Biochemist: The target is a uridylate-specific endoribonuclease from Pocilloporidae, possibly a single domain of it: MRADIEVFVYFLLTFPFFASSVDLGPACQNMWKNAGNNLIVPTELTVDAVANANPLFTVVSGKGAVKVRSAVFQRFRDLMVDYQAAYPAPTQQHIDDFITAVTQPSGPMEAAFDYLKQQGSLPPSVTTLQQFKGVLNDLWFQNSNGFKHVFVGDLNANANTFTGFHNWYQFLLEQERNPTQTTNIAFSHLRPFVDKRLPYLLRGLTFRWRGANKAPQGSTSSMFVGTSPAFDLAMFTTCVLSGRAAGGGTIDCVCKVKGLGLGESTVEFTTVEDPLNKKVITAHPRNVK

The starting design is a 63-residue minibinder: MEIRELEGTPRFQRFARDLAAARAEAERSGAGDVSREAWRELEKPYTDLEARRFVALAALLNH

A model of the two together, with the target as the first chain:
């Protein structure tokens, strides 16, 4: 029995890796459908893409404000507080509480779990959503900096640079931490793409974070916009684990999502797993078209 | 060994320099990206696992 997805693809990236391509089939639509707390642009979240605008993101009162008060967003904020310490290490209690919030039944992570189980992409011992929480803990948190890199950012104060930082809500939280000054976060590059295609995507974003520039010089960041941490984690987890059958490491995932009356979007995103210890290295969206 | 600890090792530092040189050559030639053949040459001194870990570390440092 051979995988139908073995494709030799030479990708045009800023860092040209030989990456395997994986089609996630119906998984992304199911994760989208189950995501009850993604914020809708512009009615629940506004994005101001004008150069030097501050803030870039603003949560609109009403439904947007209610969504960011939900358990997933609150448990995400609890982790962000831990990451503000001088030696940022989240407590295991806060990790467990976040994973519990992300794995609530009928959410996007259960859709990911169901797909992965159906595809045979999980260890045989992992047959329940409760057991899948251990997979998430091991992949993203235990002896792993994957969650910090992707969702929080990796600041190198000595080099005055950062890497990672692929989450819109962390960007918003850094905006709010010092709203009268631009010292926490300021963006300078203009071609964020916020479009009627779903999920919304920013790419080509250049910004300074706590005085640091993104490494390497000239690099940009990308983020899904308005999505809950549960949706982003589910998308990236599905890609990493599905990609193991295609050889692991760097995986370019593609799938389709039919939005709220906006037609069908093709979503492209990349995950990188350490092939030795099976931990997430980085993950980010590439395109929505 | 944790993947970030590889950054300080002589073997990764050689990989990183060779990758930078391959990128510079691709840019000078107008190719835009490092070719598949150049990747094969870059990876030759390393085991498959080591090269794949170095690629993953390079992705970490660029994204």
């Amino acid at each position: 029995m051979r995988a139908d997805i073995e494709v030799f693809v030479y990708f045009l990236l800023t860092f040209p890796f030989f990456a395997s391509s994986v089609d996630l089939g119906p998984a992304c639509q199911n994760m989208w459908k189950n995501a009850g707390n993604n914020l809708i642009v512009p009615t629940e979240l506004t994005v101001d893409a004008v150069a030097n605008a501050n803030p870039l993101f603003t949560v609109v009162s009403g439904k947007g404000a209610v969504k960011v008060r939900s358990a997933v967003f609150q448990r995400f904020r609890d982790l962000m507080v831990d990451y503000q310490a001088a030696y940022p290490a989240p407590t295991q209690q806060h990790i467990d509480d976040f994973i519990t919030a992300v794995t609530q039944p009928s959410g996007p992570m259960e859709a990911a779990f169901d797909y992965l189980k159906q595809q045979g992409s999980l260890p045989p011992s992992v047959t329940t959503l409760q057991q899948f929480k251990g997979v998430l803990n091991d992949l993203w948190f235990q002896n792993s900096n994957g969650f910090k890199h992707v969702f929080v950012g990796d600041l190198n104060a000595n080099a005055n640079t950062f890497t990672g930082f692929h989450n819109w809500y962390q960007f918003l939280l850094e905006q709010e931490r010092n709203p009268t000054q631009t010292t926490n976060i300021a963006f300078s590059h203009l071609r964020p793409f916020v479009d009627k295609r779903l999920p919304y995507l920013l790419r080509g974003l250049t910004f300074r974070w706590r005085g640091a520039n993104k490494a390497p010089q000239g690099s940009t960041s990308s983020m899904f916009v308005g999505t809950s941490p549960a949706f982003d984690l589910a998308m990236f987890t599905t890609c990493v684990l599905s990609g193991r059958a295609a050889g692991g490491g760097t995986i370019d995932c593609v799938c389709k999502v039919k939005g709220l009356g906006l037609g069908e979007s093709t979503v492209e995103f990349t995950t990188v797993e350490d092939p030795l210890n099976k931990k997430v290295i980085t993950a980010h969206p590439r395109n929505v078209k | 060994m944790e993947i970030r600890e590889l950054e300080g090792t002589p073997r990764f530092q050689r990989f990183a320099r060779d990758l930078a040189a391959a990128r510079a050559e691709a840019e000078r030639s107008g190719a835009g990206d490092v070719s598949r053949e150049a990747w094969r040459e870059l990876e030759k001194p390393y085991t498959d696992l080591e090269a794949r870990r170095f690629v993953a570390l390079a992705a970490l440092l660029n994204h």

How does it sit?

Structural biologist: All the structures and binding outcomes here are computed, not measured. The binder's helix 4 supplies much of the interface: R53 forms a salt bridge with target D274, and L60 lies against target H149 and I281. Binder helices 2 and 3 meet the target's F15–F18 loop.

Biochemist: The first trial combines D33E and R53E. Is the variant predicted to hold on as well as before?

Structural biologist: No, far less well, with no reliable pose. Loop residue D33 rests on target P16, while R53 pairs with target D274 and touches P275 and L276. Glutamate at 53 would plausibly repel D274, though D33E may contribute.

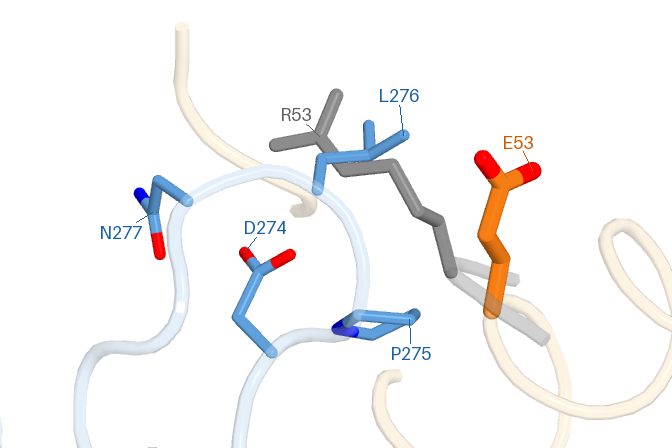
R53E near target D274, P275 and L276, with the old side chain gray, the new one orange and target residues blue. The close-ups each come from a single predicted structure, whose polar contacts are dashed; the text goes by what most predictions agree on, which may be fewer bonds.

Biochemist: Would A56E with L60M, both in helix 4, be a step backward?

Structural biologist: Yes, predicted binding worsens greatly, and the placement becomes uncertain. A56 grazes target V272, E273 and I281, so glutamate may bring bulk and charge into a tight, acidic spot. Methionine could also disturb L60's packing.

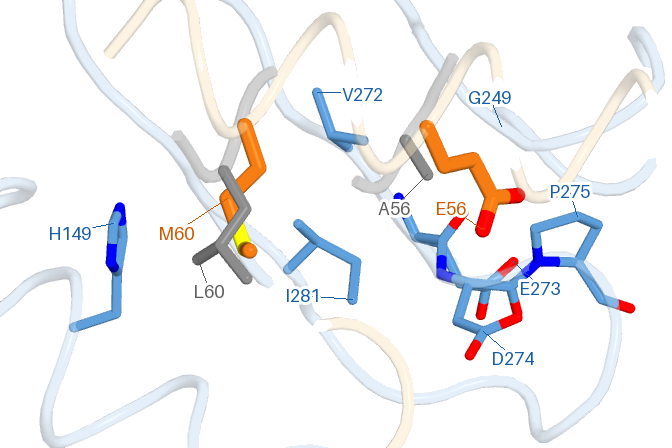
L60M and A56E, laid onto the earlier pose, near target H149, V272, E273 and I281.

Biochemist: Would D33E with A56D help or hurt?

Structural biologist: Hurt, badly, in the prediction, with no dependable pose. Again an acid replaces alanine near target E273, suggesting repulsion, but neither mutation is tested alone.

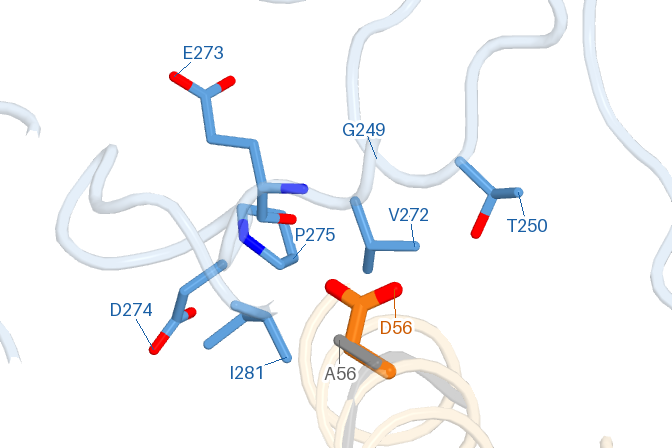
A56D, laid onto the earlier pose, near target V272, E273 and I281.

Biochemist: With R36Q in helix 3 and L61Y in helix 4, is the grip as good?

Structural biologist: No, it is predicted to weaken, and the pose is unresolved. R36 lies against target F18, an aromatic partner that may suit arginine better than glutamine. L61 only brushes target T163, A215 and P216, which says little about tyrosine's effect.

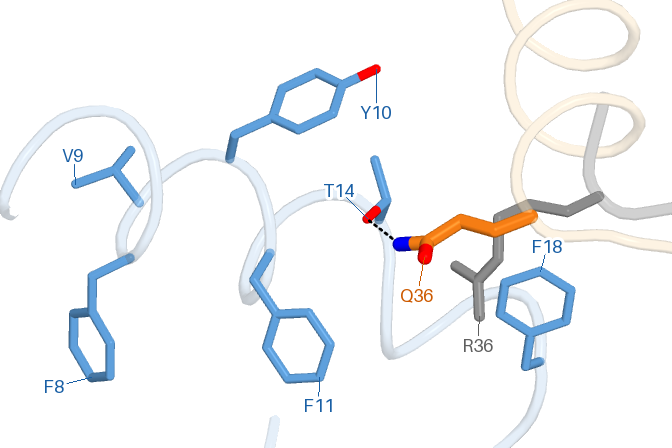
R36Q near target F11, T14 and F18.

Biochemist: Would D33A with R53Y set the binder back?

Structural biologist: Yes, a long way in the model, leaving no trustworthy pose. Tyrosine cannot reproduce R53's salt bridge to target D274, and alanine offers target P16 less surface. Either could matter.

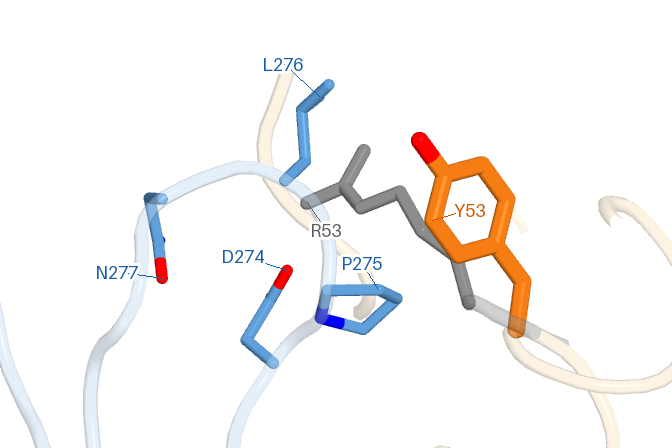
R53Y near target D274, P275 and L276.

Biochemist: Do W39R in helix 3 and H63L at the C-terminus help or hurt?

Structural biologist: They help predicted binding, and both enter the current lead. The pose moves: position 39 trades target F17 for F18, and binder N62 gains a hydrogen bond to the backbone of target A215. L63 has no consistent contact, whereas H63 hydrogen-bonds through its backbone to target H149, G164 and H166. These contacts leave the gain unexplained.

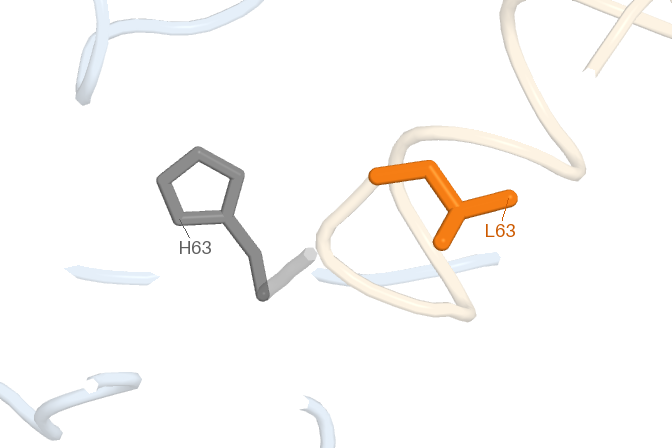
H63L, with the old binder laid onto the new pose and no target residue close enough to draw.

Biochemist: Does the lead hold on as well with L61E and N62Y, at the end of helix 4?

Structural biologist: No, modelled binding falls sharply, without a credible pose. L61 skims target A215 and P216, a nonpolar spot that may disfavor glutamate. Tyrosine also replaces the asparagine that bonds to A215, so the cause is ambiguous.

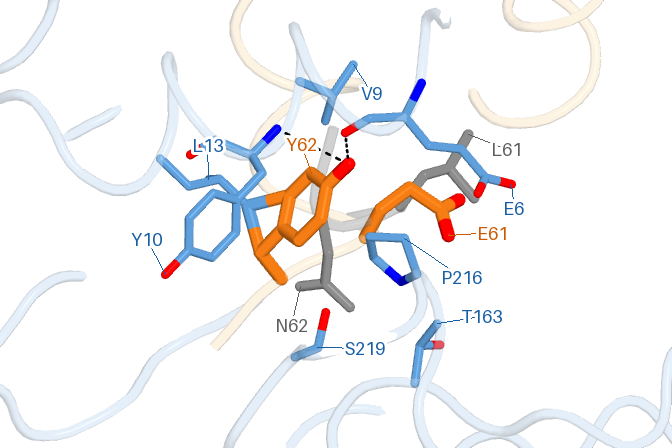
N62Y and L61E near target V9, L13, T163 and P216.

Biochemist: Would R39I, A58L and N62Y together be a step backward?

Structural biologist: No, a predicted step forward, and all three join the current lead. In a shifted pose, I39 adds target T14 and F17 to F18. L58 reaches target F11, where alanine had no steady partner. Y62 gives up the A215 bond but keeps target P16's distant counterpart P216 and adds V7 and F8. Better coverage of the target's hydrophobic N-terminal stretch probably contributes, and tyrosine at 62 is evidently acceptable here.

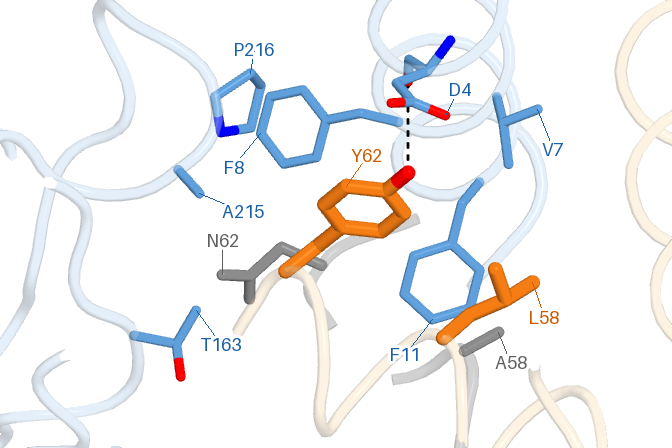
N62Y and A58L near target V7, F8, F11 and P216.

Biochemist: What about V34I, in the loop, with R53L: help or hurt?

Structural biologist: They are expected to hurt. Position 34 keeps target T14 but loses Y10. L53 still meets target P275 and L276 but cannot pair with D274, hinting that arginine's charge matters beyond its packing.

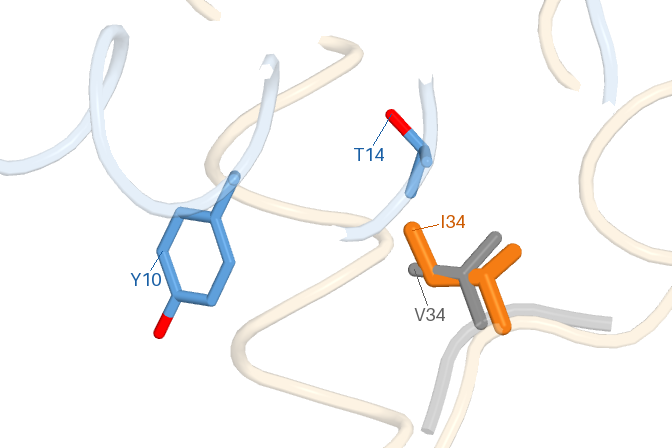
V34I near target Y10 and T14.

Biochemist: Does a variant with I3V in helix 1 and L60F bind as well?

Structural biologist: No, much less well by prediction. Position 3 still touches target D274 and I281, and position 60 still touches target H149 and I281. The pose changes, and binder L19, A22 and R23 leave target Y10, but the contacts offer no clear explanation.

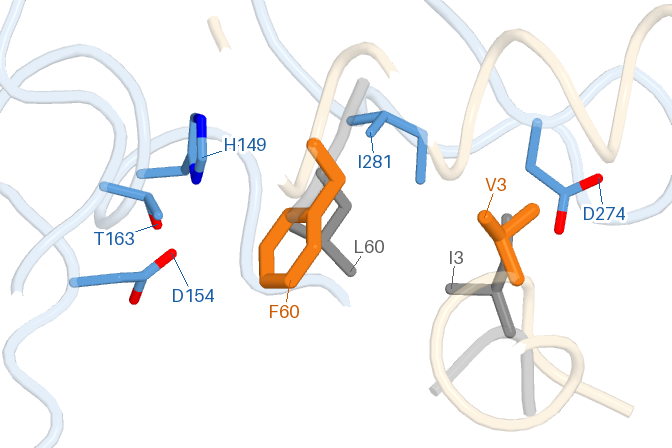
L60F and I3V near target H149, D274 and I281.

Biochemist: Would L60F with R52K, also in helix 4, be a setback?

Structural biologist: No, a computed advance, and both pass into the current lead. K52 preserves arginine's hydrogen bond to the backbone of target G247. F60 retains its packing, and its backbone now bonds to target T163. The binder resettles: L19 gains target L12 and F18, while R4 loses its salt bridge to target D154. L60F's opposite results suggest that its companion mutation matters.

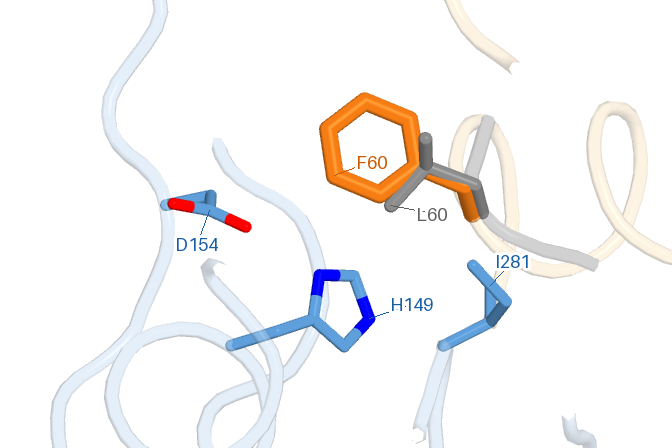
L60F near target H149, D154 and I281.

Biochemist: Would L19D in helix 2, with F60M, help or hurt?

Structural biologist: Hurt severely, the prediction says, and no pose is convincing. Aspartate would put a charge against target L12 and F18, where L19 sits. Methionine also removes F60's ring from target H149 and I281.

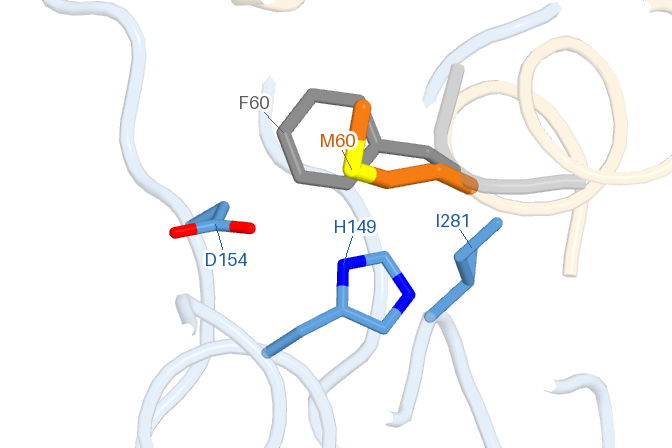
F60M near target H149, D154 and I281.

Biochemist: With E27V in helix 2 and Y62W, does it hold on as before?

Structural biologist: No, the predicted hold is far weaker. V27 loses glutamate's contact with target F8. In the current lead, Y62 nestles against target E6, V9, L13 and P216, its backbone bonded to K214. W62 keeps only P216 of these, meeting target I5 and F11 in an altered pose. The larger ring may fit poorly.

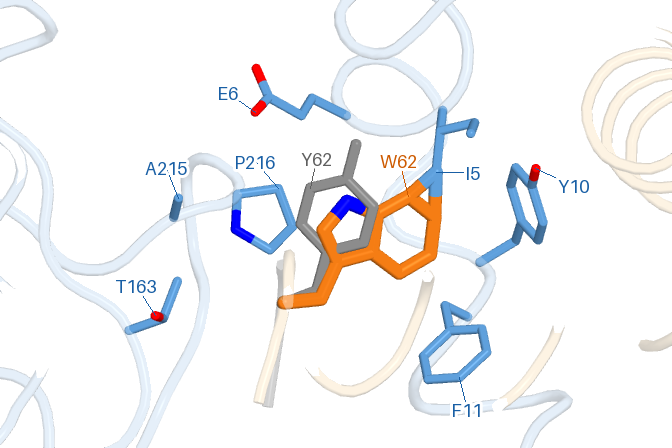
Y62W near target I5, F11 and P216.

Biochemist: Would L19I, Y62F and L63P be a step backward?

Structural biologist: Yes, a large predicted one, with no settled pose. L63 now touches target Y10 and L13, and its backbone bonds to target H166 and T282. Proline could disrupt that geometry, though the altered branching at 19 and missing hydroxyl at 62 may also count.

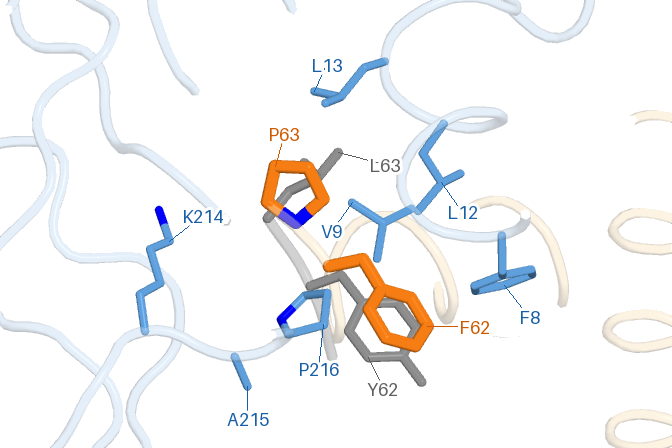
Y62F and L63P near target V9, L13, K214 and P216.

Biochemist: Do A16F in helix 2 and L49I in helix 4 help or hurt?

Structural biologist: They hurt in the model. Position 16 extends from target M1 to A3 and V7, but I49 scarcely reaches target P275 and L276, which leucine covers. The pose shifts and binder L19 leaves target L12, so the losses may outweigh the added packing.

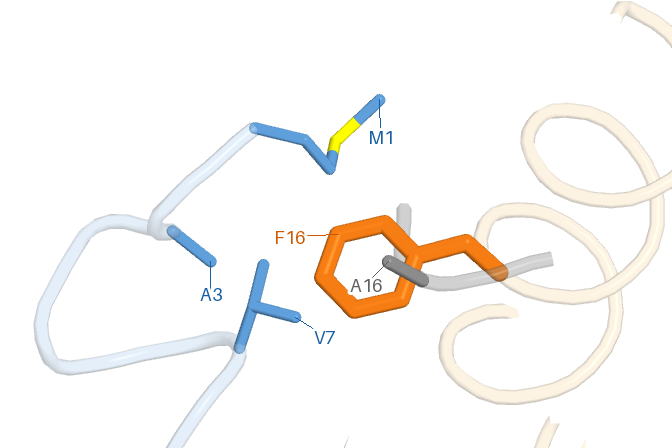
A16F near target M1, A3 and V7.

Biochemist: Does it bind as well with L19W, E27W and R36D?

Structural biologist: No, predicted binding is much poorer. W19 adds target F17 to L12 and F18, and W27 swaps target F8 for F11. D36 loses arginine's contact with F17, and binder A20, A24 and D33 lose contacts too. The bulky rings may prevent close seating, or the charge reversal may be costly.

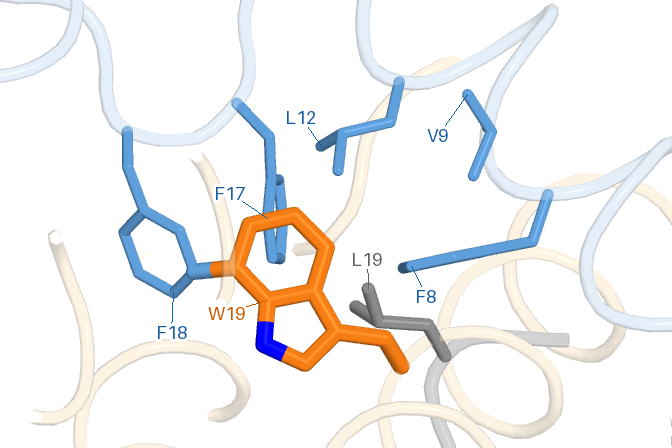
L19W near target L12, F17 and F18.

Biochemist: Would A16M with F60R be a step back?

Structural biologist: Yes, computed binding worsens. M16 loses target M1. R60 keeps target I281 and gains a salt bridge with D154, but gives up H149 and the T163 bond. Binder A20, R23 and A24 also lose contacts as the pose moves, and the new bridge apparently cannot compensate.

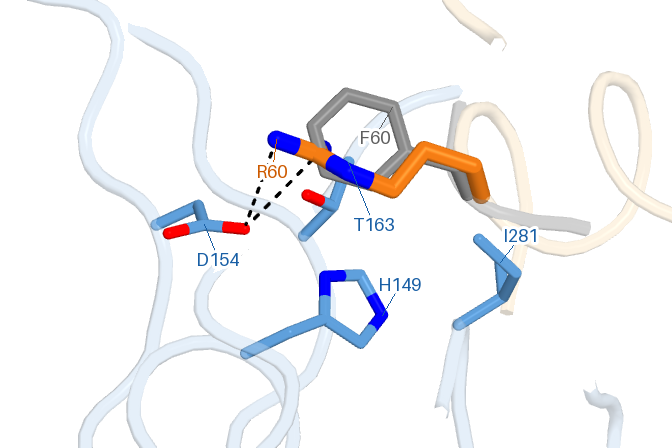
F60R near target H149, D154, T163 and I281.

Biochemist: Which design comes out best?

Structural biologist: The current lead, carrying W39I, R52K, A58L, L60F, N62Y and H63L, has a confidently modelled interface and far better predicted binding than the start. Its sequence is: MEIRELEGTPRFQRFARDLAAARAEAERSGAGDVSREAIRELEKPYTDLEAKRFVALLAFLYL

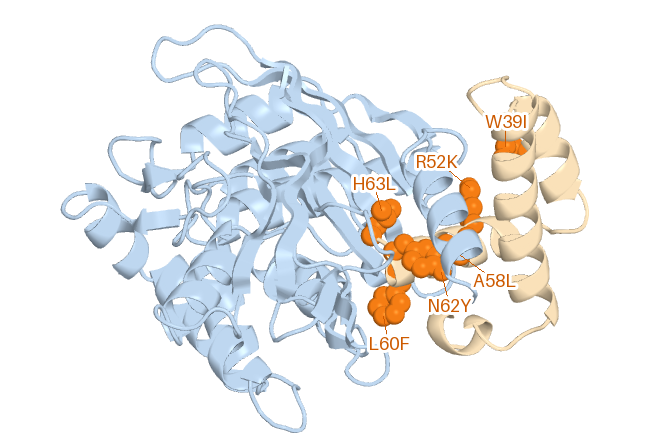
The final complex, with the target pale blue, the binder pale orange and side chains differing from the start as orange spheres.

Biochemist: What does this target want from a binder?

Structural biologist: The predictions favor hydrophobic coverage of its N-terminal helix and adjoining loop: binder L19 and I39 around target L12, F17 and F18, and binder L58, Y62 and L63 around target V9, Y10 and L13. Elsewhere, they favor binder R53 and I3 by target D274, L49 on target P275 and L276, a basic residue at 52 bonding to target G247, and F60, alongside K52, against target H149 and I281.

Because mutations come in groups, individual preferences remain inferences. With that caveat, avoid acids at binder 19, 36, 53, 56 and 61, tryptophan at 19, 27 or 62, proline at 63, and trading established packing for a new salt bridge.